# Editing a minibinder against a helicase ATP-binding domain

The starting design was a 66-residue minibinder that rested its first and third helices against the helicase ATP-binding domain of Activating signal cointegrator 1 complex subunit 3-like, from Dictyostelium discoideum. Nothing was measured: every structure and outcome here is a computed prediction.

Target sequence: NCMYQSNDNAFISAPTNSGKTVCAEIALIRCFKQNPKAKVVYLAPMQDLASVRLKDWSNKFGVKSPFGLVVSDLTGDAVTDNKILDRSNIIVTNCEKWDILSRKWKQRKALQSINLLIVDELHLIGGEYGPTMEIVVSRMRYISTQTGNALRVIALSSSIANARDLVLWIGATPQTCY

Starting binder sequence: SEEEEEKENKEFLLQVMKILYKEFAETNPGNKKLIEKFKKVIDKFKKSDPDEYEEIMYEMYLILLQ

Structure prediction before any mutation:
Amino acid sequence: NCMYQSNDNAFISAPTNSGKTVCAEIALIRCFKQNPKAKVVYLAPMQDLASVRLKDWSNKFGVKSPFGLVVSDLTGDAVTDNKILDRSNIIVTNCEKWDILSRKWKQRKALQSINLLIVDELHLIGGEYGPTMEIVVSRMRYISTQTGNALRVIALSSSIANARDLVLWIGATPQTCY
Amino acid sequence: SEEEEEKENKEFLLQVMKILYKEFAETNPGNKKLIEKFKKVIDKFKKSDPDEYEEIMYEMYLILLQ
């Protein structure tokens, strides 16, 4: 299992889900160390996975933890979700909710200020959830290029046969395992 | 097998911790107490079982927060 990484973006394929999660958590911690007002978005393909992550990261990083960060999910209602986006440090949600919210990014400064995007279960990109995952990742990278906002994209995946194309698509470079 | 995957996961996490330790020590050379604490967390992880990994990793996270 190899880790693909650039200075800005990374594709992480680890032996277990816990190893991938640790890498994402380290990236998150570094992000807030460098910028305490950062906004981090974690996307799962389905709500059940998002809910599990939300509970875990609320415990580890939430307002009652030493980190003291606002960790939230989206509701699917645009008015509420814009308020959630403005006040949150970490958004843990599914790709469909993020797709809907991020479509009007030109009118939403918070959507132009995302510092870290974590996309989980990228190996599912060939299935039912793939088109939405592709759209939201591509949109966020496009927003970054148009606004000049530095965005780091980290993809977490099980082993997949054609990882090189996915690595290039997220803007990472292939690297060998140490 | 599950046992073999867990051994690979432990080795992967240990490599990550060692890389972070080196980087932390290089960027914070004057903080010898925290560097030593980080080394102790790595030593603790080497001796640990899988049900302890999350707690030990969180100890590392708190060091990185400093």

On binder helix 1, Asn9 hydrogen-bonded to target Thr16 and Ser18, while Phe12, Leu13 and Leu20 lay along the target helix bearing Gly19, Val22, Cys23 and Ile26. Binder helix 3 met the same helix and also reached target Lys60, Phe61, Pro66 and Phe67. Salt bridges joined binder Glu23 to target Arg30 and binder Glu54 to target Lys60.

## Round 1: Glu8Asp/Tyr61Trp

Binder Glu8 rested against target Pro15, while Tyr61 hydrogen-bonded to target Glu25 and nestled among Ile29, Phe61 and Phe67. As long as Glu8Asp/Tyr61Trp was included, the binder was predicted to fall far short of the starting design, which remained the running best.

The variant could not be placed reliably on the target. Tryptophan is bulkier than tyrosine and lacks its hydroxyl, a plausible cause, although the shortened side chain at position 8 may have contributed.

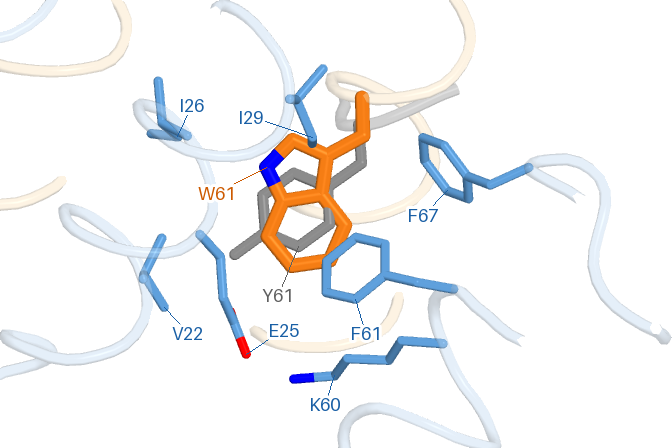
Tyr61Trp among target Glu25, Ile29, Phe61 and Phe67, with the old side chain gray, the new one orange and target residues blue. The close-ups each come from a single predicted structure, whose polar contacts are dashed; a bond that most other predictions lack is treated as absent in the text.

## Round 2: Met60Arg/Leu65Asn

Binder Met60 lay on target Ile26, and Leu65 touched target Phe67 while its backbone hydrogen-bonded to target Lys33. As for Met60Arg/Leu65Asn, the binder ended up with far worse predicted binding than the running best.

No trustworthy pose emerged. Both edits put polar groups against greasy target side chains, where shedding water is costly, so either could have been responsible.

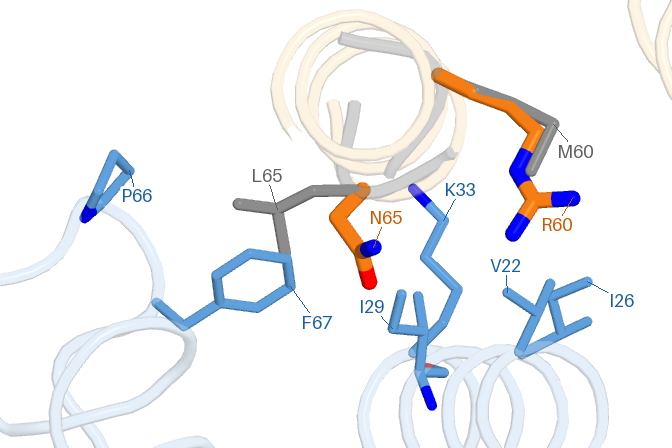
Met60Arg/Leu65Asn laid onto the earlier pose, near target Ile26, Ile29, Lys33 and Phe67.

## Round 3: Leu20Glu

Binder Leu20 made a hydrophobic contact with target Ile26. The binder with Leu20Glu was expected to bind more avidly than the running best, and the edit was carried forward.

Glu20 still touched target Ile26 and added a hydrogen bond to target Tyr4 and a salt bridge to target Arg30, although binder Glu8 and Phe12 let go of target Pro15. Glutamate probably suited this border between greasy and charged surface because its methylenes could cover the isoleucine while its carboxylate reached the arginine.

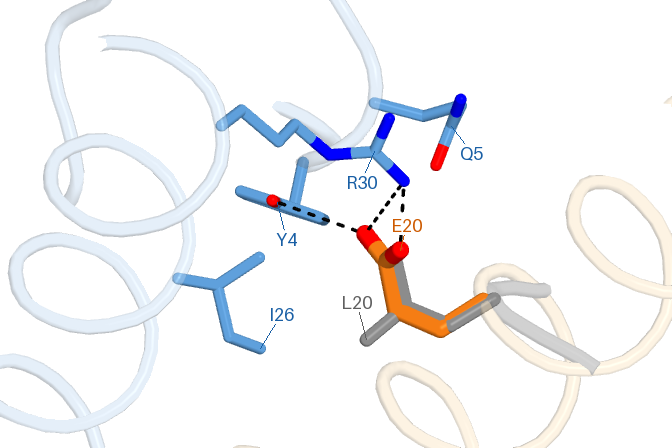
Leu20Glu beside target Tyr4, Gln5, Ile26 and Arg30.

## Round 4: Glu8Ala/Ile19Arg

On binder helix 1, Glu8 now only grazed target Pro15, and Ile19 only grazed target Tyr4. When Glu8Ala/Ile19Arg was assessed, the binder was predicted to outperform the running best, and both edits were kept.

Ala8 had no steady partner, and Arg19 just brushed target Met3. Elsewhere, binder Val16 gained target Cys23 and binder Leu65 gained target Pro66, while binder Leu62 lost target Phe67. The edited residues' own contacts did not explain the gain; a steadier helix or a small change in seating might.

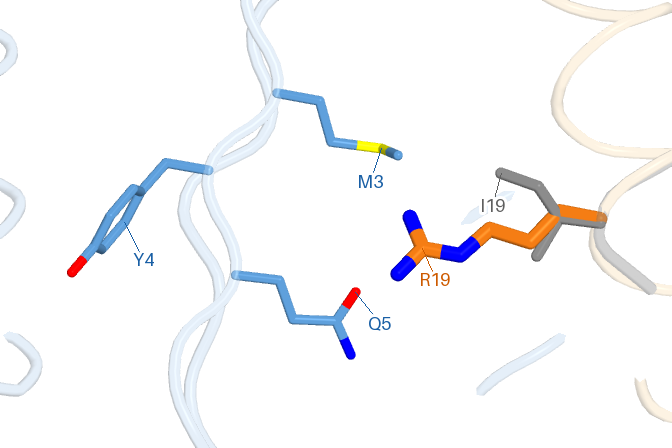
Ile19Arg near target Met3, Tyr4 and Gln5.

## Round 5: Met60Phe

Binder Met60, on helix 3, covered target Ile26. As long as Met60Phe was included, the binder was predicted to underperform the running best by a wide margin.

Phe60 hardly reached target Ile26, and among other shifts, binder Glu54 lost its salt bridge to target Lys60. Being hydrophobic was apparently not enough: a rigid ring probably could not settle where flexible methionine had.

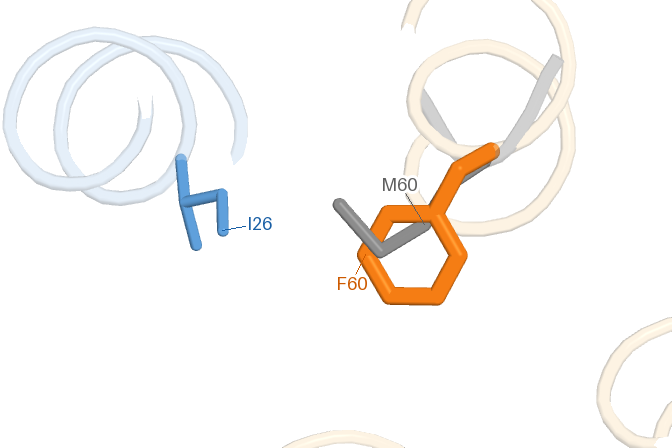
Met60Phe next to target Ile26.

## Round 6: Leu65Ile

Near the end of binder helix 3, Leu65 sat against target Pro66 and Phe67. As for Leu65Ile, the binder ended up binding far worse than the running best in the prediction.

Its placement was too uncertain to read contacts from. Isoleucine matches leucine in size but branches next to the backbone, which may have crowded the target loop or unsettled the end of the helix.

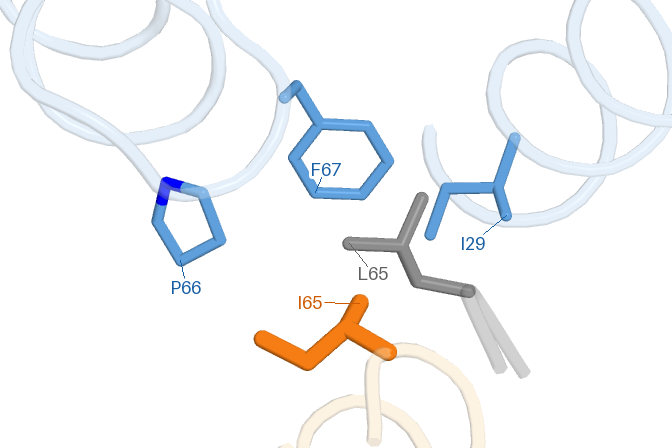
Leu65Ile beside target Ile29, Pro66 and Phe67.

## Round 7: Glu20Arg

Binder Glu20 leaned on target Ile26 and paired with target Arg30. The binder with Glu20Arg was expected to bind far less avidly than the running best.

The variant found no dependable pose. Reversing the charge likely turned attraction to target Arg30 into repulsion, consistent with the earlier advantage of glutamate over neutral leucine.

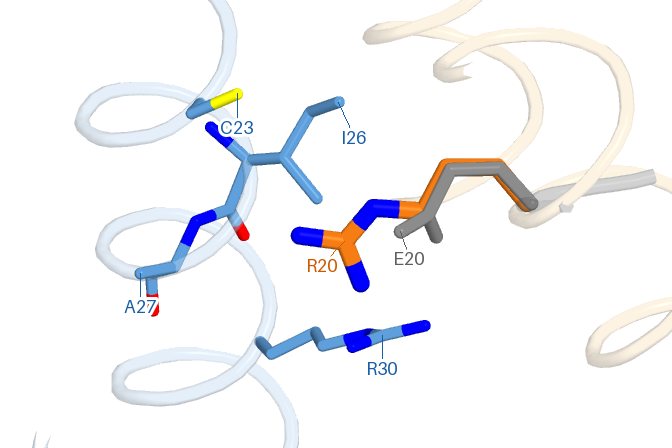
Glu20Arg laid onto the earlier pose, near target Cys23, Ile26, Ala27 and Arg30.

## Round 8: Glu55Ala/Leu65Ala

On binder helix 3, Glu55 had no lasting target contact, while Leu65 touched target Pro66 and Phe67. On assessment of Glu55Ala/Leu65Ala, the binder outperformed the running best in predicted binding and took its place.

Ala55 also lacked a partner, and Ala65 retained target Phe67, which binder Leu62 now touched again. Binder Val16 lost target Cys23, and binder Gln66 lost its backbone hydrogen bond to target Lys33. Small, helix-favoring alanines may have helped helix 3 settle against the target loop, but neither edit could be credited alone.

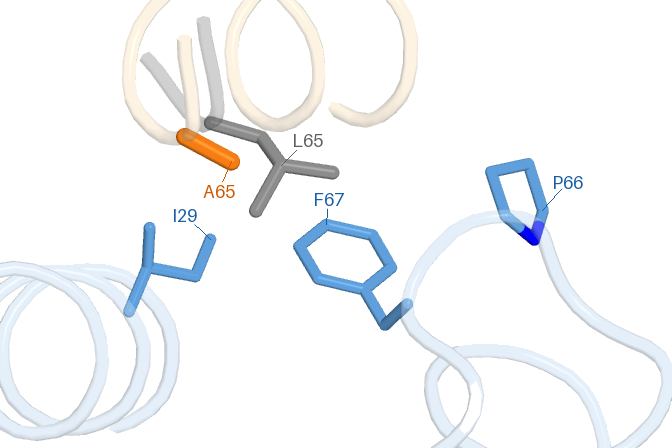
Leu65Ala beside target Ile29, Pro66 and Phe67.

## Round 9: Leu64Tyr/Gln66Glu

Binder Leu64 touched target Ile26 and made a backbone hydrogen bond to target Lys33, which the binder's terminal Gln66 only skimmed. As long as Leu64Tyr/Gln66Glu was included, the binder was predicted to underperform the running best.

Tyr64 traded both contacts for target Ile29, and Glu66 found no steady partner, though binder Tyr61 picked up target Phe67. Leaving Ile26 and Lys33 may have been the cost, but the two edits were not separated.

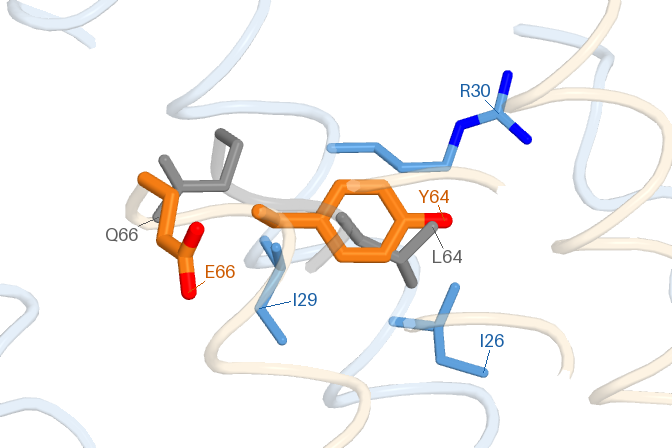
Leu64Tyr/Gln66Glu near target Ile26, Ile29 and Arg30.

## Round 10: Phe12Trp/Glu20Asp

Binder Phe12 lay over target Gly19 and Cys23, and Glu20 spanned target Ile26 and Arg30. As for Phe12Trp/Glu20Asp, the binder ended up with far weaker modelled binding than the running best.

No reliable arrangement of the complex appeared. Tryptophan may have been too large for the patch over the glycine, aspartate too short to serve both of glutamate's partners, or both.

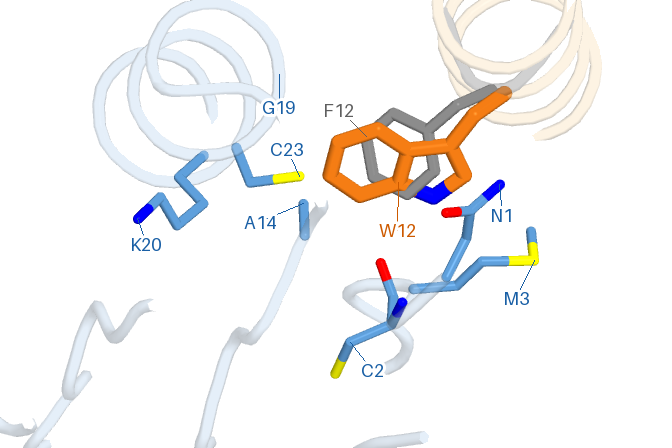
Phe12Trp laid onto the earlier pose, near target Ala14, Gly19, Lys20 and Cys23.

## Round 11: Glu23Asp

Binder Glu23 formed the other salt bridge from helix 1 to target Arg30. The binder with Glu23Asp was expected to bind about as avidly as the running best, and the edit was not kept.

Asp23 preserved the salt bridge, suggesting that charge mattered more than reach here.

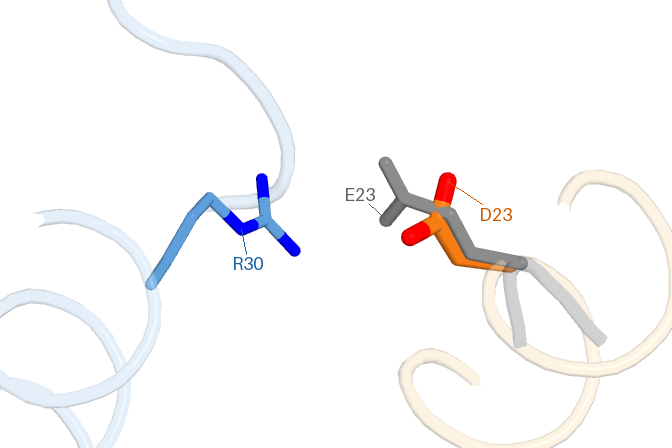
Glu23Asp beside target Arg30.

## Round 12: Phe12Ile/Leu64Phe

Binder Phe12 covered target Gly19 and Cys23, while Leu64 met target Ile26 and, through a backbone hydrogen bond, Lys33. When Phe12Ile/Leu64Phe was assessed, the binder was predicted to trail far behind the running best.

Ile12 only brushed target Thr16 and Gly19. Phe64 kept target Ile26, and the backbone bond to target Lys33 passed to binder Gln66. Losing the flat ring at position 12 seemed the likelier cause, since glycine leaves room for one to lie close, but that edit was never tried alone.

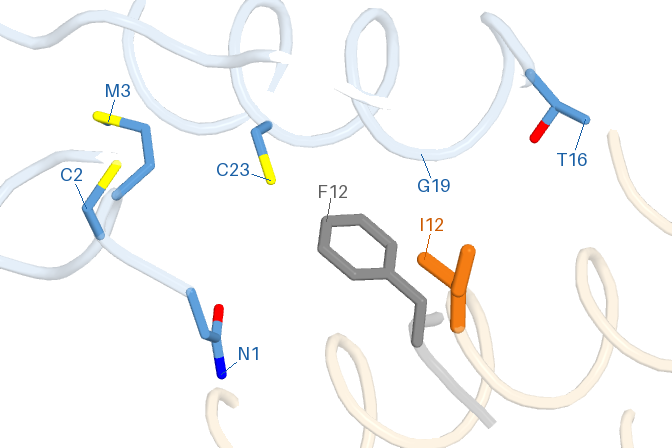
Phe12Ile near target Thr16, Gly19 and Cys23.

## Round 13: Leu13Phe/Leu62Thr

Binder Leu13 touched target Val22, and Leu62 rested on target Pro66 and Phe67. As long as Leu13Phe/Leu62Thr was included, the binder was predicted to bind less well than the running best.

Phe13 spread across target Ser18, Gly19 and Val22, whereas Thr62 scarcely reached target Phe67. The shorter, more polar threonine may have given up too much of the target loop, though the ring's extra contacts were not necessarily helpful either.

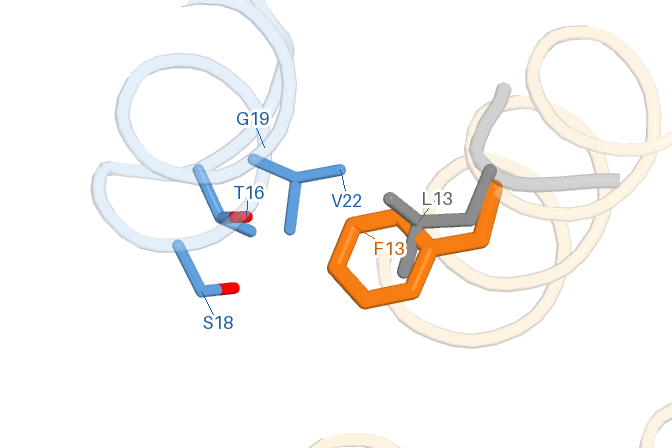
Leu13Phe beside target Thr16, Ser18, Gly19 and Val22.

## Round 14: Ala65Ile

Binder Ala65 sat against target Phe67. As for Ala65Ile, the binder ended up far below the running best in computed binding.

The variant had no credible pose. Isoleucine had now fared badly against both leucine and alanine here, which pointed to its branching near the backbone more than its size.

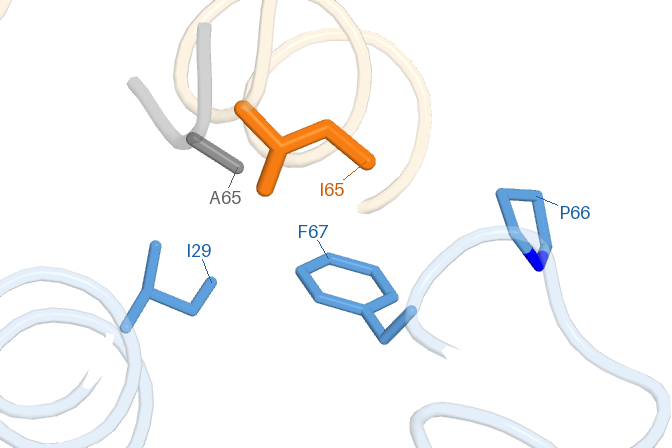
Ala65Ile beside target Ile29, Pro66 and Phe67.

## Round 15: Asn28Ser

Asn28, in a binder loop, made only glancing contact with target Lys33. The binder with Asn28Ser was expected to bind about as avidly as the running best, which stayed unchanged.

Ser28 had no steady target contact, and there had probably been little to lose.

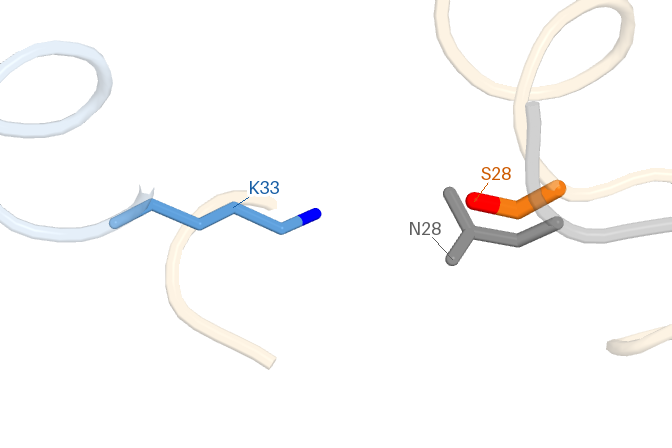
Asn28Ser near target Lys33.

## The final design and what the target wants

The overall best came from round 8 and carried Glu8Ala/Ile19Arg/Leu20Glu/Glu55Ala/Leu65Ala. It was predicted to bind far better than the start, with a confidently modelled interface.

Final binder sequence: SEEEEEKANKEFLLQVMKREYKEFAETNPGNKKLIEKFKKVIDKFKKSDPDEYEAIMYEMYLILAQ

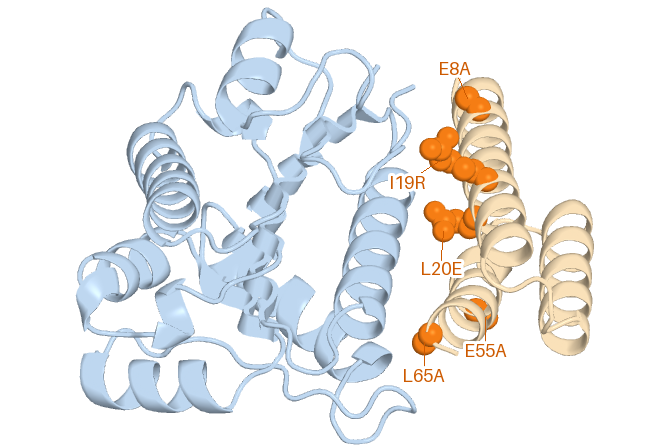
The final complex, with the target pale blue, the binder pale orange and side chains that differ from the start as orange spheres.

The predictions favored a closely fitted hydrophobic center: binder Phe12 over target Gly19 and Cys23, binder Leu13 and Met57 on target Val22, and the binder's flexible Met60 and Leu64 on target Ile26. Binder Leu62 and a small Ala65 covered the target loop at Phe67, while binder Tyr61 offered a ring to target Ile29 and Phe61 and a hydrogen bond to target Glu25.

Around that center, they favored acidic residues facing target Arg30: glutamate at binder position 20, the only gain traced to a single edit, and either glutamate or aspartate at 23. Binder Asn9, Glu54 and Tyr58 supplied further polar contacts but were never varied.

The predictions argued most directly against arginine at binder position 20, phenylalanine at 60 and isoleucine at 65. On the weaker evidence of paired edits, they also discouraged replacing binder Phe12 or Tyr61, putting an aromatic ring at 64, or placing polar side chains at 60, 62 or 65.